Editing a nanobody against an ASCH domain-containing protein

The target was an ASCH domain-containing protein from the Terrabacteria group.

Target sequence: MAEAVILFKPCHVAPILARAKTQTRRLHVPFRWRVGAVHGCFTDMRRGARPFARVRILRRWSEPLGAISEADARAEGYGSREDYLRAFEEINRKAGAVDLGREVSCYEFELVEEG

Starting nanobody, numbered sequentially along the chain: QVQLVESGGGSVQAGGSLRLSCAASGYTSSIKIMGWFRQAPGKEREGVAALYTKVGIAYYADSVKGRFTVSLDNAKNTVYLQMNSLKPEDTALYYCAATNRYVIGGMTASNYQYWGQGTQVTVSA

Predicted structure:
């Protein structure tokens, strides 16, 4: 069974490897990754790319983007809700402004292997 | 509780090199990220380099990639910024900064708790 990969921005690498970033939110709905599954984490999808880490999905849920708490923003690796929401909007701007009411797929994960 | 002391600033001609040092003292074991920032007259302070000390991973502004290198001497609690191939646009007041928080945004000044006084770098054409 082929494992789906998880793509992260380069700036996410250090916080994930330090076990400070333990959540990610994605625009895909419905869920793409299953609880208990282990996924390789990449910053680059080019042929021959190697994962920088492997993570296990611990839980998943859905919520409006704007429902993120300060504690969850820190689990995303940001110092505040405001910082997180600004970064999320910049990362996902391809289709225009991201609505705070937009449902997002949320995943909590743990690092199982450093790359 | 953490004090940062910068040194190594000065004047150099374009194409030259400088090495900045930032000695940290106090409760240095709590430091998670060490950063270098710079501010030119009339501009906002910008991130130049950040080092996530636990994992040893460094990030750089696009404008300095390949020219600047940040490193840490753990024994001396000193972070360095090696600046090669300097350009007039690198002229700025350079600041060392530190935070005890693991955050994305090591290039964002508002995430940093401790700051040095700054050291001037001037690059002439």
């Amino acid at each position: 069974m082929a494992e789906a990969v998880i793509l992260f921005k380069p700036c996410h690498v250090a916080p994930i490897l330090a076990r400070a970033k333990t959540q990610t939110r994605r625009l895909h709905v419905p869920f793409r990754w299953r609880v208990g599954a282990v996924h390789g984490c990449f910053t680059d999808m080019r042929r021959g790319a190697r994962p920088f880490a492997r993570v296990r999905i611990l839980r998943r849920w859905s919520e409006p983007l704007g429902a993120i708490s300060e504690a969850d923003a820190r689990a995303e690796g940001y110092g505040s809700r405001e910082d997180y929401l600004r970064a999320f909007e910049e990362i996902n701007r391809k289709a225009g402004a991201v609505d705070l009411g937009r449902e997002v797929s949320c995943y909590e994960f743990e690092l199982v292997e450093e790359g | 509780q953490v004090q940062l002391v910068e040194s190594g600033g000065g004047s150099v001609q374009a194409g030259g090199s400088l090495r900045l040092s930032c000695a940290a003292s106090g409760y240095t074991s709590s430091i998670k990220i060490m950063g270098w920032f710079r501010q030119a007259p009339g501009k906002e302070r910008e991130g130049v380099a950040a080092l996530y000390t636990k994992v040893g991973i460094a990030y750089y502004a696009d404008s300095v990639k390949g020219r600047f290198t940040v490193s840490l001497d753990n024994a001396k609690n000193t972070v360095y910024l090696q600046m090669n191939s300097l350009k007039p646009e690198d002229t700025a007041l350079y600041y060392c900064a530190a935070t005890n928080r693991y955050v994305i945004g090591g290039m964002t000044a508002s995430n940093y708790q401790y700051w040095g006084q700054g050291t001037q770098v001037t690059v002439s054409a």

Every structure and binding change described here was predicted by computation, and none was observed in an experiment.

Round 1. We begin with A58T, in the binder's CDR2 loop, where Ala58 had no lasting contact with the target. The predicted verdict was that binding worsened, so the starting design remained the parent, the design on which the next edit was built. The variant could not be placed on the target with confidence, and no lost contact explains that. Its neighbours Ile57 and Tyr59 both touched the target's Ala14, so a larger, branched residue between them may have disturbed their footing.

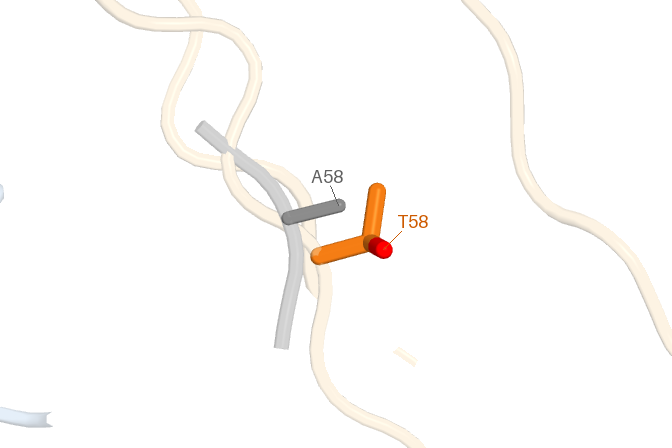
The A58T edit, with no target residue near enough to draw; in the close-ups, the old side chain is gray, the new one orange and the target's residues blue. Throughout, dashed lines are the polar contacts of just the one model drawn; the discussion ignores those that don't recur across predictions.

Round 2. Two edits came together, Y52P in CDR2 and Y102H in CDR3. The binder's Tyr52 had rested on the target's helical Ala14 and Pro15, and its Tyr102 on Ala18 and the loop residue Ala20. The pair decreased the binder's predicted affinity and was dropped. No dependable model of the complex emerged. Proline removes a broad ring and constrains the backbone, while histidine is more polar than these alanines might suit. Either could have been responsible.

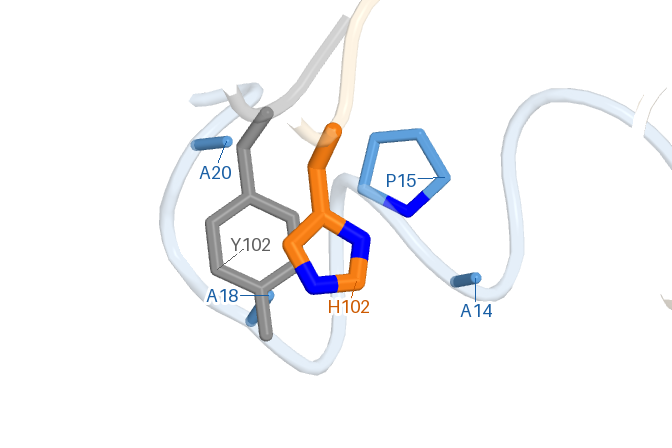
The Y102H edit, shown with the target's Ala14, Pro15, Ala18 and Ala20.

Round 3. Next came Y59T in CDR2. The binder's Tyr59 had lain against the target's Pro10, Cys11 and Ala14, and had hydrogen-bonded to the backbone at Pro10 and Ala14. In the prediction, Y59T appeared detrimental to binding, and the parent stayed. Where this variant would sit was uncertain. Threonine does keep a hydroxyl, but holds it close to its own backbone, probably too far from the target helix, and it has no ring to cover the surface in between.

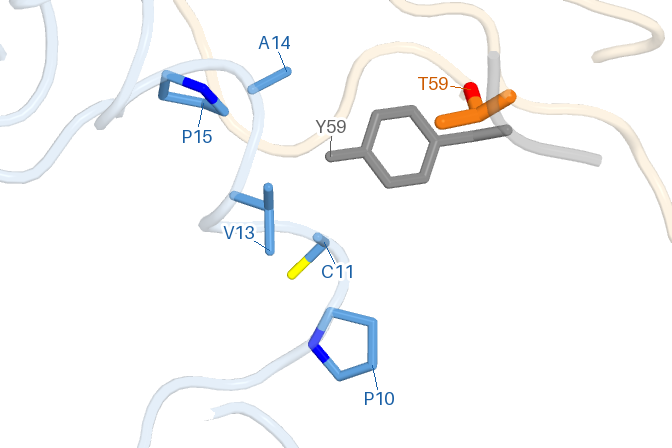
The Y59T edit, shown with the target's Pro10, Cys11, Val13, Ala14 and Pro15.

Round 4. Y59W put tryptophan in place of the same tyrosine, with its packing and hydrogen bonds along the target helix. The variant's computed affinity decreased relative to the parent, and tyrosine was retained. Again there was no trustworthy bound arrangement. Tryptophan offers both an aromatic surface and a hydrogen-bond donor, but its ring is wider and its donor points elsewhere. This suggested that the geometry of the side chain mattered as well as its chemical class.

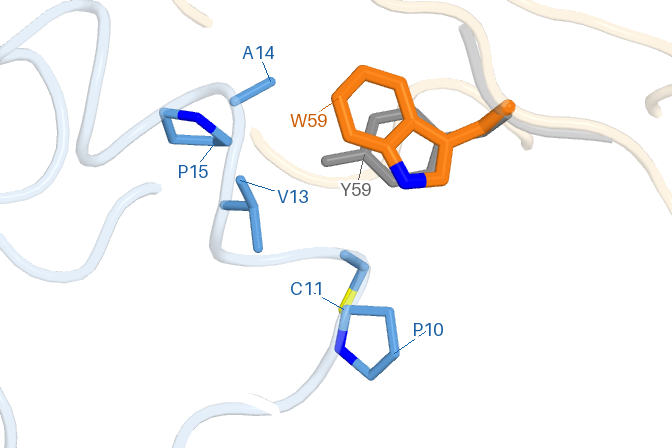
The Y59W variant laid onto the parent's pose, with the target's Pro10, Cys11, Val13, Ala14 and Pro15.

Round 5. Y102R and V103T changed adjacent residues in CDR3. The binder's Tyr102 had touched the target's Ala18 and Ala20, and its Val103 had leaned on Tyr78, in a target loop. The modelled verdict on the pair was weaker binding, and neither edit was kept. The position of the binder became unreliable. Both edits brought polarity to largely nonpolar contacts, arginine as a charge and threonine as a hydroxyl. Burying such groups without partners is costly, which is a plausible explanation, though we cannot divide the blame.

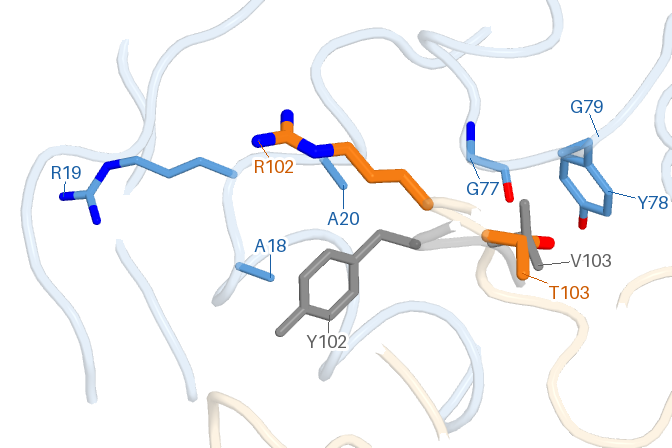
The Y102R and V103T variant laid onto the parent's pose, with the target's Ala18, Arg19, Ala20, Gly77, Tyr78 and Gly79.

Round 6. Now consider I104L, also in CDR3. The binder's Ile104 had nestled among the target's helical Cys11, His12 and Pro15 and the loop residues Gly77 and Tyr78, with a backbone-to-backbone hydrogen bond to Gly77. The change lowered the binder's expected affinity and was set aside. No convincing placement on the target was found. Leucine is the same size as isoleucine, but branches one carbon farther from the backbone. The site may have been sensitive to that shape, or the loop may have needed the extended backbone that branching at the beta carbon encourages.

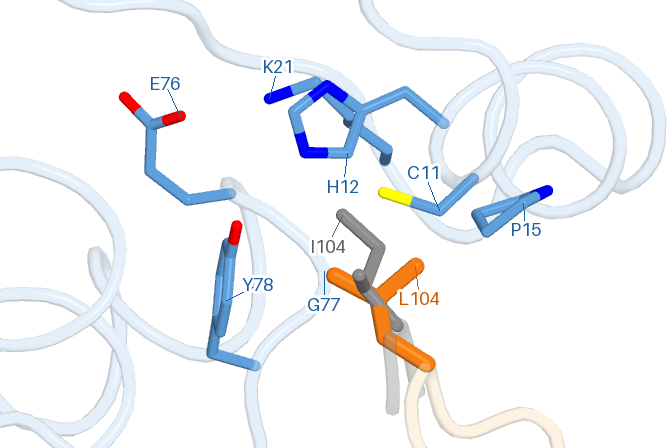
The I104L edit, shown with the target's Cys11, His12, Pro15, Lys21, Glu76, Gly77 and Tyr78.

Round 7. I104V and M107F were made together in CDR3. The binder's Ile104 had bridged the target's helix and its Gly77 loop, whereas Met107 had made no consistent contact. The combination appeared beneficial to predicted binding and became the parent. Val104 kept the packing against the target's Cys11, His12, Pro15, Gly77 and Tyr78, along with the hydrogen bond to Gly77, and Phe107 had no regular partner on the target. Valine shares isoleucine's beta branch, which fits the idea that this shape suited the site. Still, the contacts did not explain the gain, and neither edit can claim it alone.

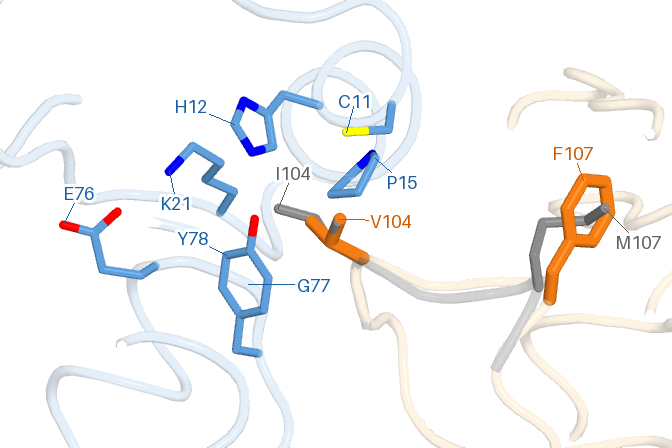
The I104V and M107F edits, shown with the target's Cys11, His12, Pro15, Lys21, Glu76, Gly77 and Tyr78.

Round 8. G106P replaced a CDR3 glycine that had no sustained contact with the target. The variant's predicted affinity increased greatly relative to the parent, and the edit was carried forward. Pro106 made no sustained contact either, so the reason has to be inferred. Glycine allows many backbone conformations and proline very few. Two residues away from the binder's Val104, that restriction may have held the loop near its bound shape, leaving less freedom to be lost on binding.

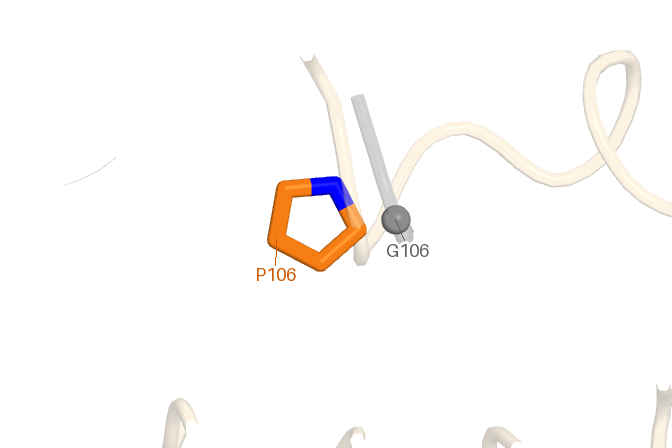
The G106P edit, with no target residue close enough to be drawn.

Round 9. Y102I returned to the CDR3 tyrosine, which in this parent rested only on the target's Ala18. The computed verdict was improved binding, and this variant took over as parent. Ile102 touched both Ala18 and Ala20. Over in CDR2, the binder's Lys54 also began to press against the target's Ala18 and to hydrogen-bond to its backbone. A compact hydrocarbon side chain probably suited the small alanines and let the neighbouring loop settle closer. That reading agrees with the histidine and arginine variants, although each of those carried a second edit.

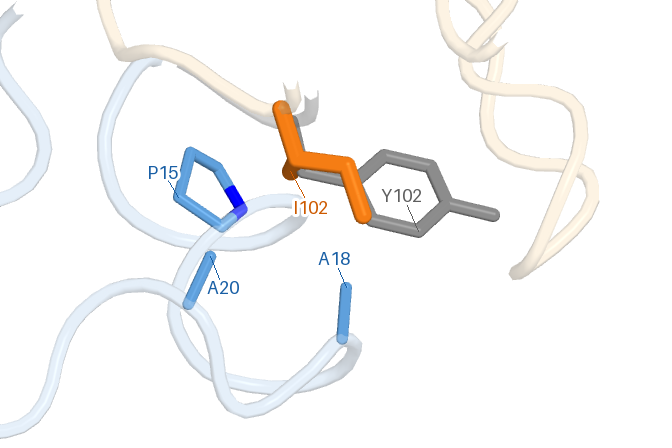
The Y102I edit, shown with the target's Pro15, Ala18 and Ala20.

Round 10. Y59Q was then tried in CDR2, where the binder's Tyr59 still packed on the target's Pro10, Cys11 and Ala14 and bonded to the helix backbone. The change sharply decreased predicted affinity, so the parent was unchanged. Gln59 touched only Cys11, and the hydrogen bonds at this position were gone. The binder's Lys54 also stopped packing against the target's Ala18. Glutamine can form hydrogen bonds, but its flexible chain was apparently a poor substitute for a rigid ring holding a hydroxyl in position.

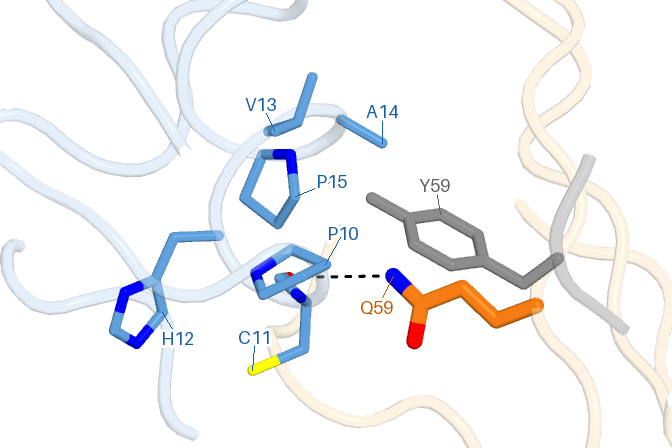
The Y59Q edit, shown with the target's helical stretch from Pro10 to Pro15.

Round 11. Y59V exchanged that tyrosine, the binder's link to the target's Pro10, Cys11 and Ala14, for a small hydrophobic residue. The edit appeared highly detrimental to modelled binding and was discarded. Val59 kept no stable contact with the target. It was presumably too short to reach the helix, and its side chain could not hydrogen-bond. Notice that valine had been well accommodated at binder position 104, so a residue's usefulness seemed to depend on the gap it had to span.

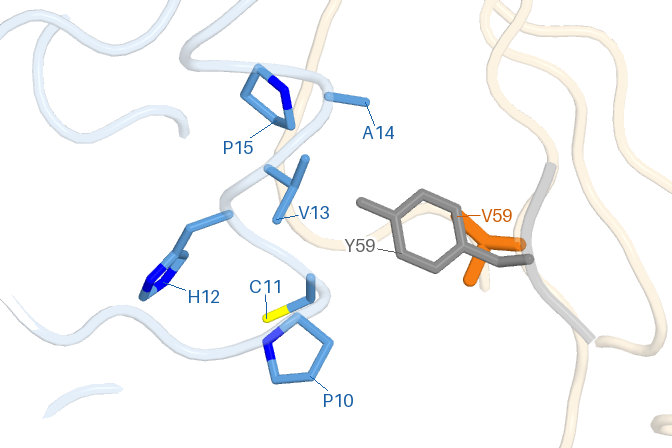
The Y59V edit, shown with the target's Pro10, Cys11, His12, Val13, Ala14 and Pro15.

Round 12. Y59P put proline where the binder's tyrosine had lain along the target helix and bonded to its backbone. The variant's expected affinity fell far below the parent's, and it went no further. Pro59 had no persistent contact with the target. Proline lacks both the reach and the hydroxyl, and it may also have distorted the binder's backbone. At position 106 it had replaced a glycine with no contacts to lose, whereas here it displaced a side chain that was part of the interface.

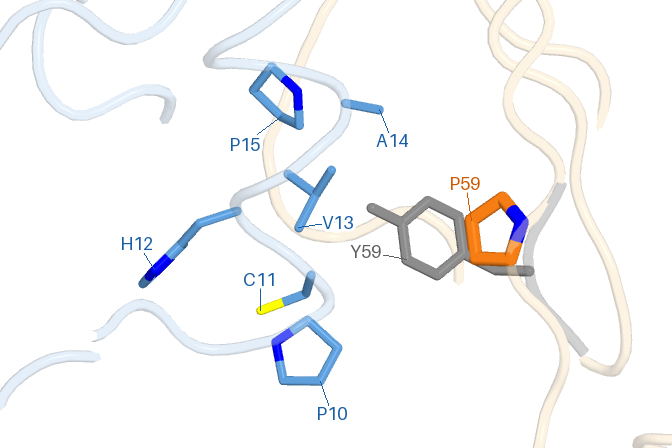
The Y59P edit, shown with target residues Pro10 through Pro15.

Round 13. V55T moved us to another part of CDR2. The binder's Val55 had sat against the target's Ala14, Leu17 and Ala18, a nonpolar face of the helix. The predicted verdict was much worse binding, and valine stayed. Thr55 only grazed Ala14, and the binder's Lys54 lost both its packing and its hydrogen bond at the target's Ala18. Threonine has nearly the shape of valine, with a hydroxyl in place of a methyl. The likely problem was therefore a polar group facing a surface that offered little to replace its water.

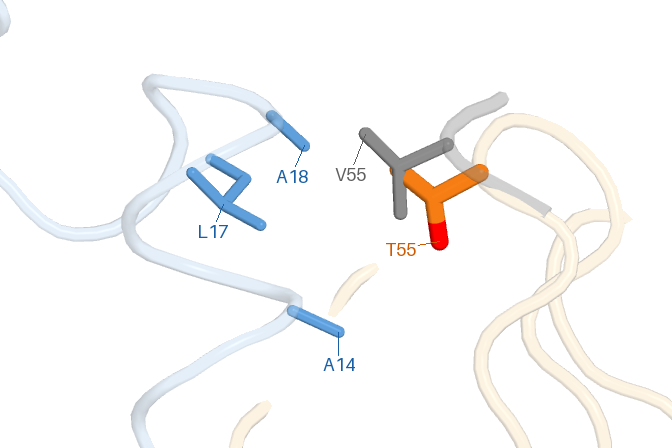
The V55T edit, shown with the target's Ala14, Leu17 and Ala18.

Round 14. R101P altered a CDR3 arginine that had only brushed the target's Gly79, in a loop. Within the binder, this change left predicted affinity about the same, and the parent kept its arginine. Pro101 had no regular contact with the target. The glancing touch had probably contributed little, and any stiffening by proline brought no evident benefit at this point in the loop.

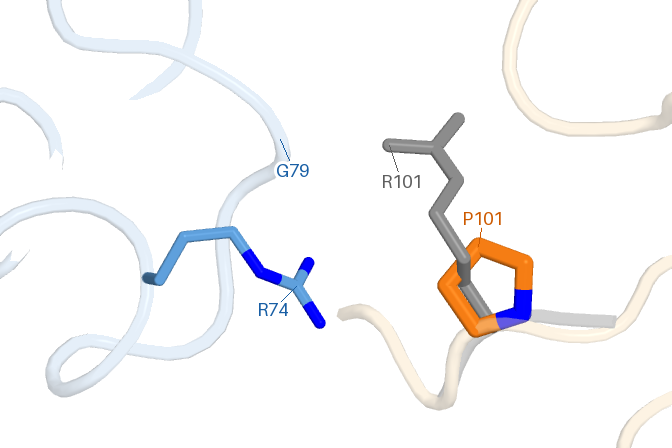
The R101P edit, shown with the target's Arg74 and Gly79.

Round 15. Y59F removed just the hydroxyl from the binder's Tyr59, which had packed on the target's Pro10, Cys11 and Ala14 and hydrogen-bonded to the backbone there. The edit appeared severely detrimental to computed binding and was not adopted. The complex could no longer be modelled with confidence. Because phenylalanine keeps the ring, this was the most direct evidence that the hydroxyl mattered. Taken with the other replacements here, it suggested that the site needed a hydroxyl at precisely the distance and angle that tyrosine provides.

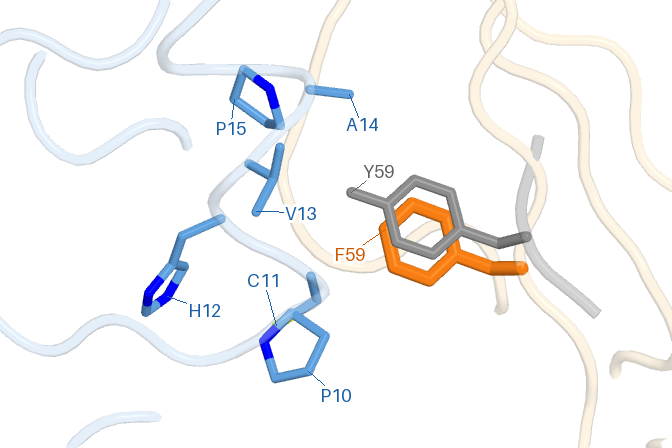
The Y59F edit, shown with the target helix from Pro10 to Pro15.

Round 16. V55L lengthened the binder side chain that had rested on the target's Ala14, Leu17 and Ala18. The variant's predicted affinity decreased greatly relative to the parent, which was retained. Leu55 still touched Ala14 and Leu17 but no longer Ala18, and the binder's Lys54 again lost its packing and hydrogen bond to that alanine. The extra bulk may have held CDR2 away from the end of the helix. Together with the threonine result, this suggested that position 55 needed to be both nonpolar and compact.

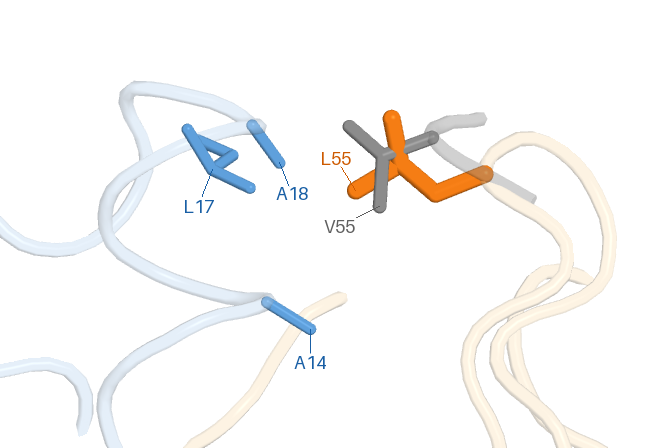
The V55L edit, shown with the target's Ala14, Leu17 and Ala18.

Round 17. N100D introduced a negative charge at a CDR3 asparagine that had no lasting contact with the target. The modelled verdict was that binding held roughly steady, and the edit was not carried forward. Asp100 likewise found no partner on the target. A similarly sized residue outside the contact surface apparently made little difference, even with a charge.

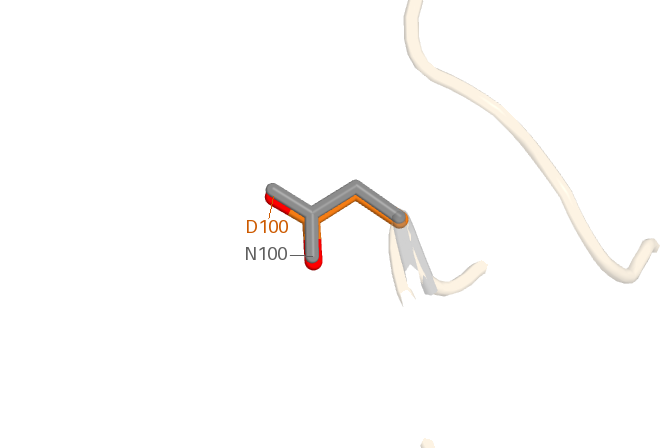
The N100D edit, with no target residue within drawing range.

The best design overall was the one from round 9, carrying Y102I, I104V, G106P and M107F. It was predicted to bind far better than the starting nanobody, and its interface was modelled with confidence.

Final sequence: QVQLVESGGGSVQAGGSLRLSCAASGYTSSIKIMGWFRQAPGKEREGVAALYTKVGIAYYADSVKGRFTVSLDNAKNTVYLQMNSLKPEDTALYYCAATNRIVVGPFTASNYQYWGQGTQVTVSA

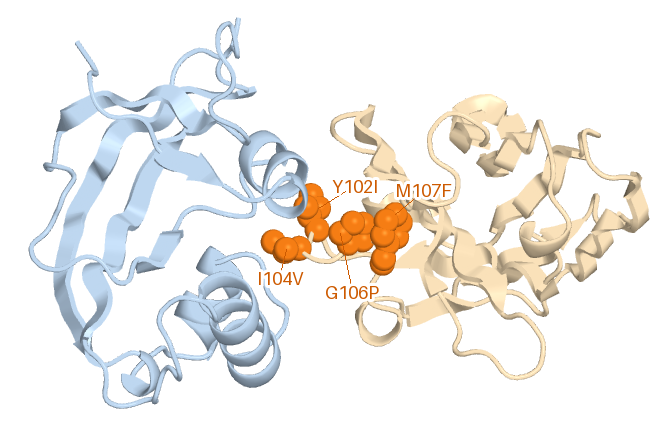
The whole final complex, with the target in pale blue, the binder in pale orange and the side chains that differ from the start as orange spheres.

So what did this target want? The predictions favored close, mostly nonpolar packing on its helix from Pro10 to Ala18, secured by hydrogen bonds to its backbone. In the binder's CDR2, they favored tyrosine at position 59, with both ring and hydroxyl, and the compact valine at 55. The binder's Tyr52 and Ile57 added cover around the target's Ala14, while its Lys54 bonded to the backbone of Ala18, though none of those three was edited alone.

In CDR3, the predictions favored isoleucine at 102, over the target's Ala18 and Ala20, and a beta-branched hydrophobic residue at 104, between the helix and the loop bearing Gly77 and Tyr78. Behind those contacts they strongly favored proline at 106, perhaps for its stiffness. Phenylalanine at 107 was supported only in company with Val104, and the edits at 100 and 101 made little difference.

The predictions argued against every tested replacement of the binder's Tyr59, against added polarity or bulk at 55, against leucine at 104 and against threonine at 58. Proline at 52 and polar residues at 102 and 103 also looked worth avoiding, although that evidence came only from paired edits.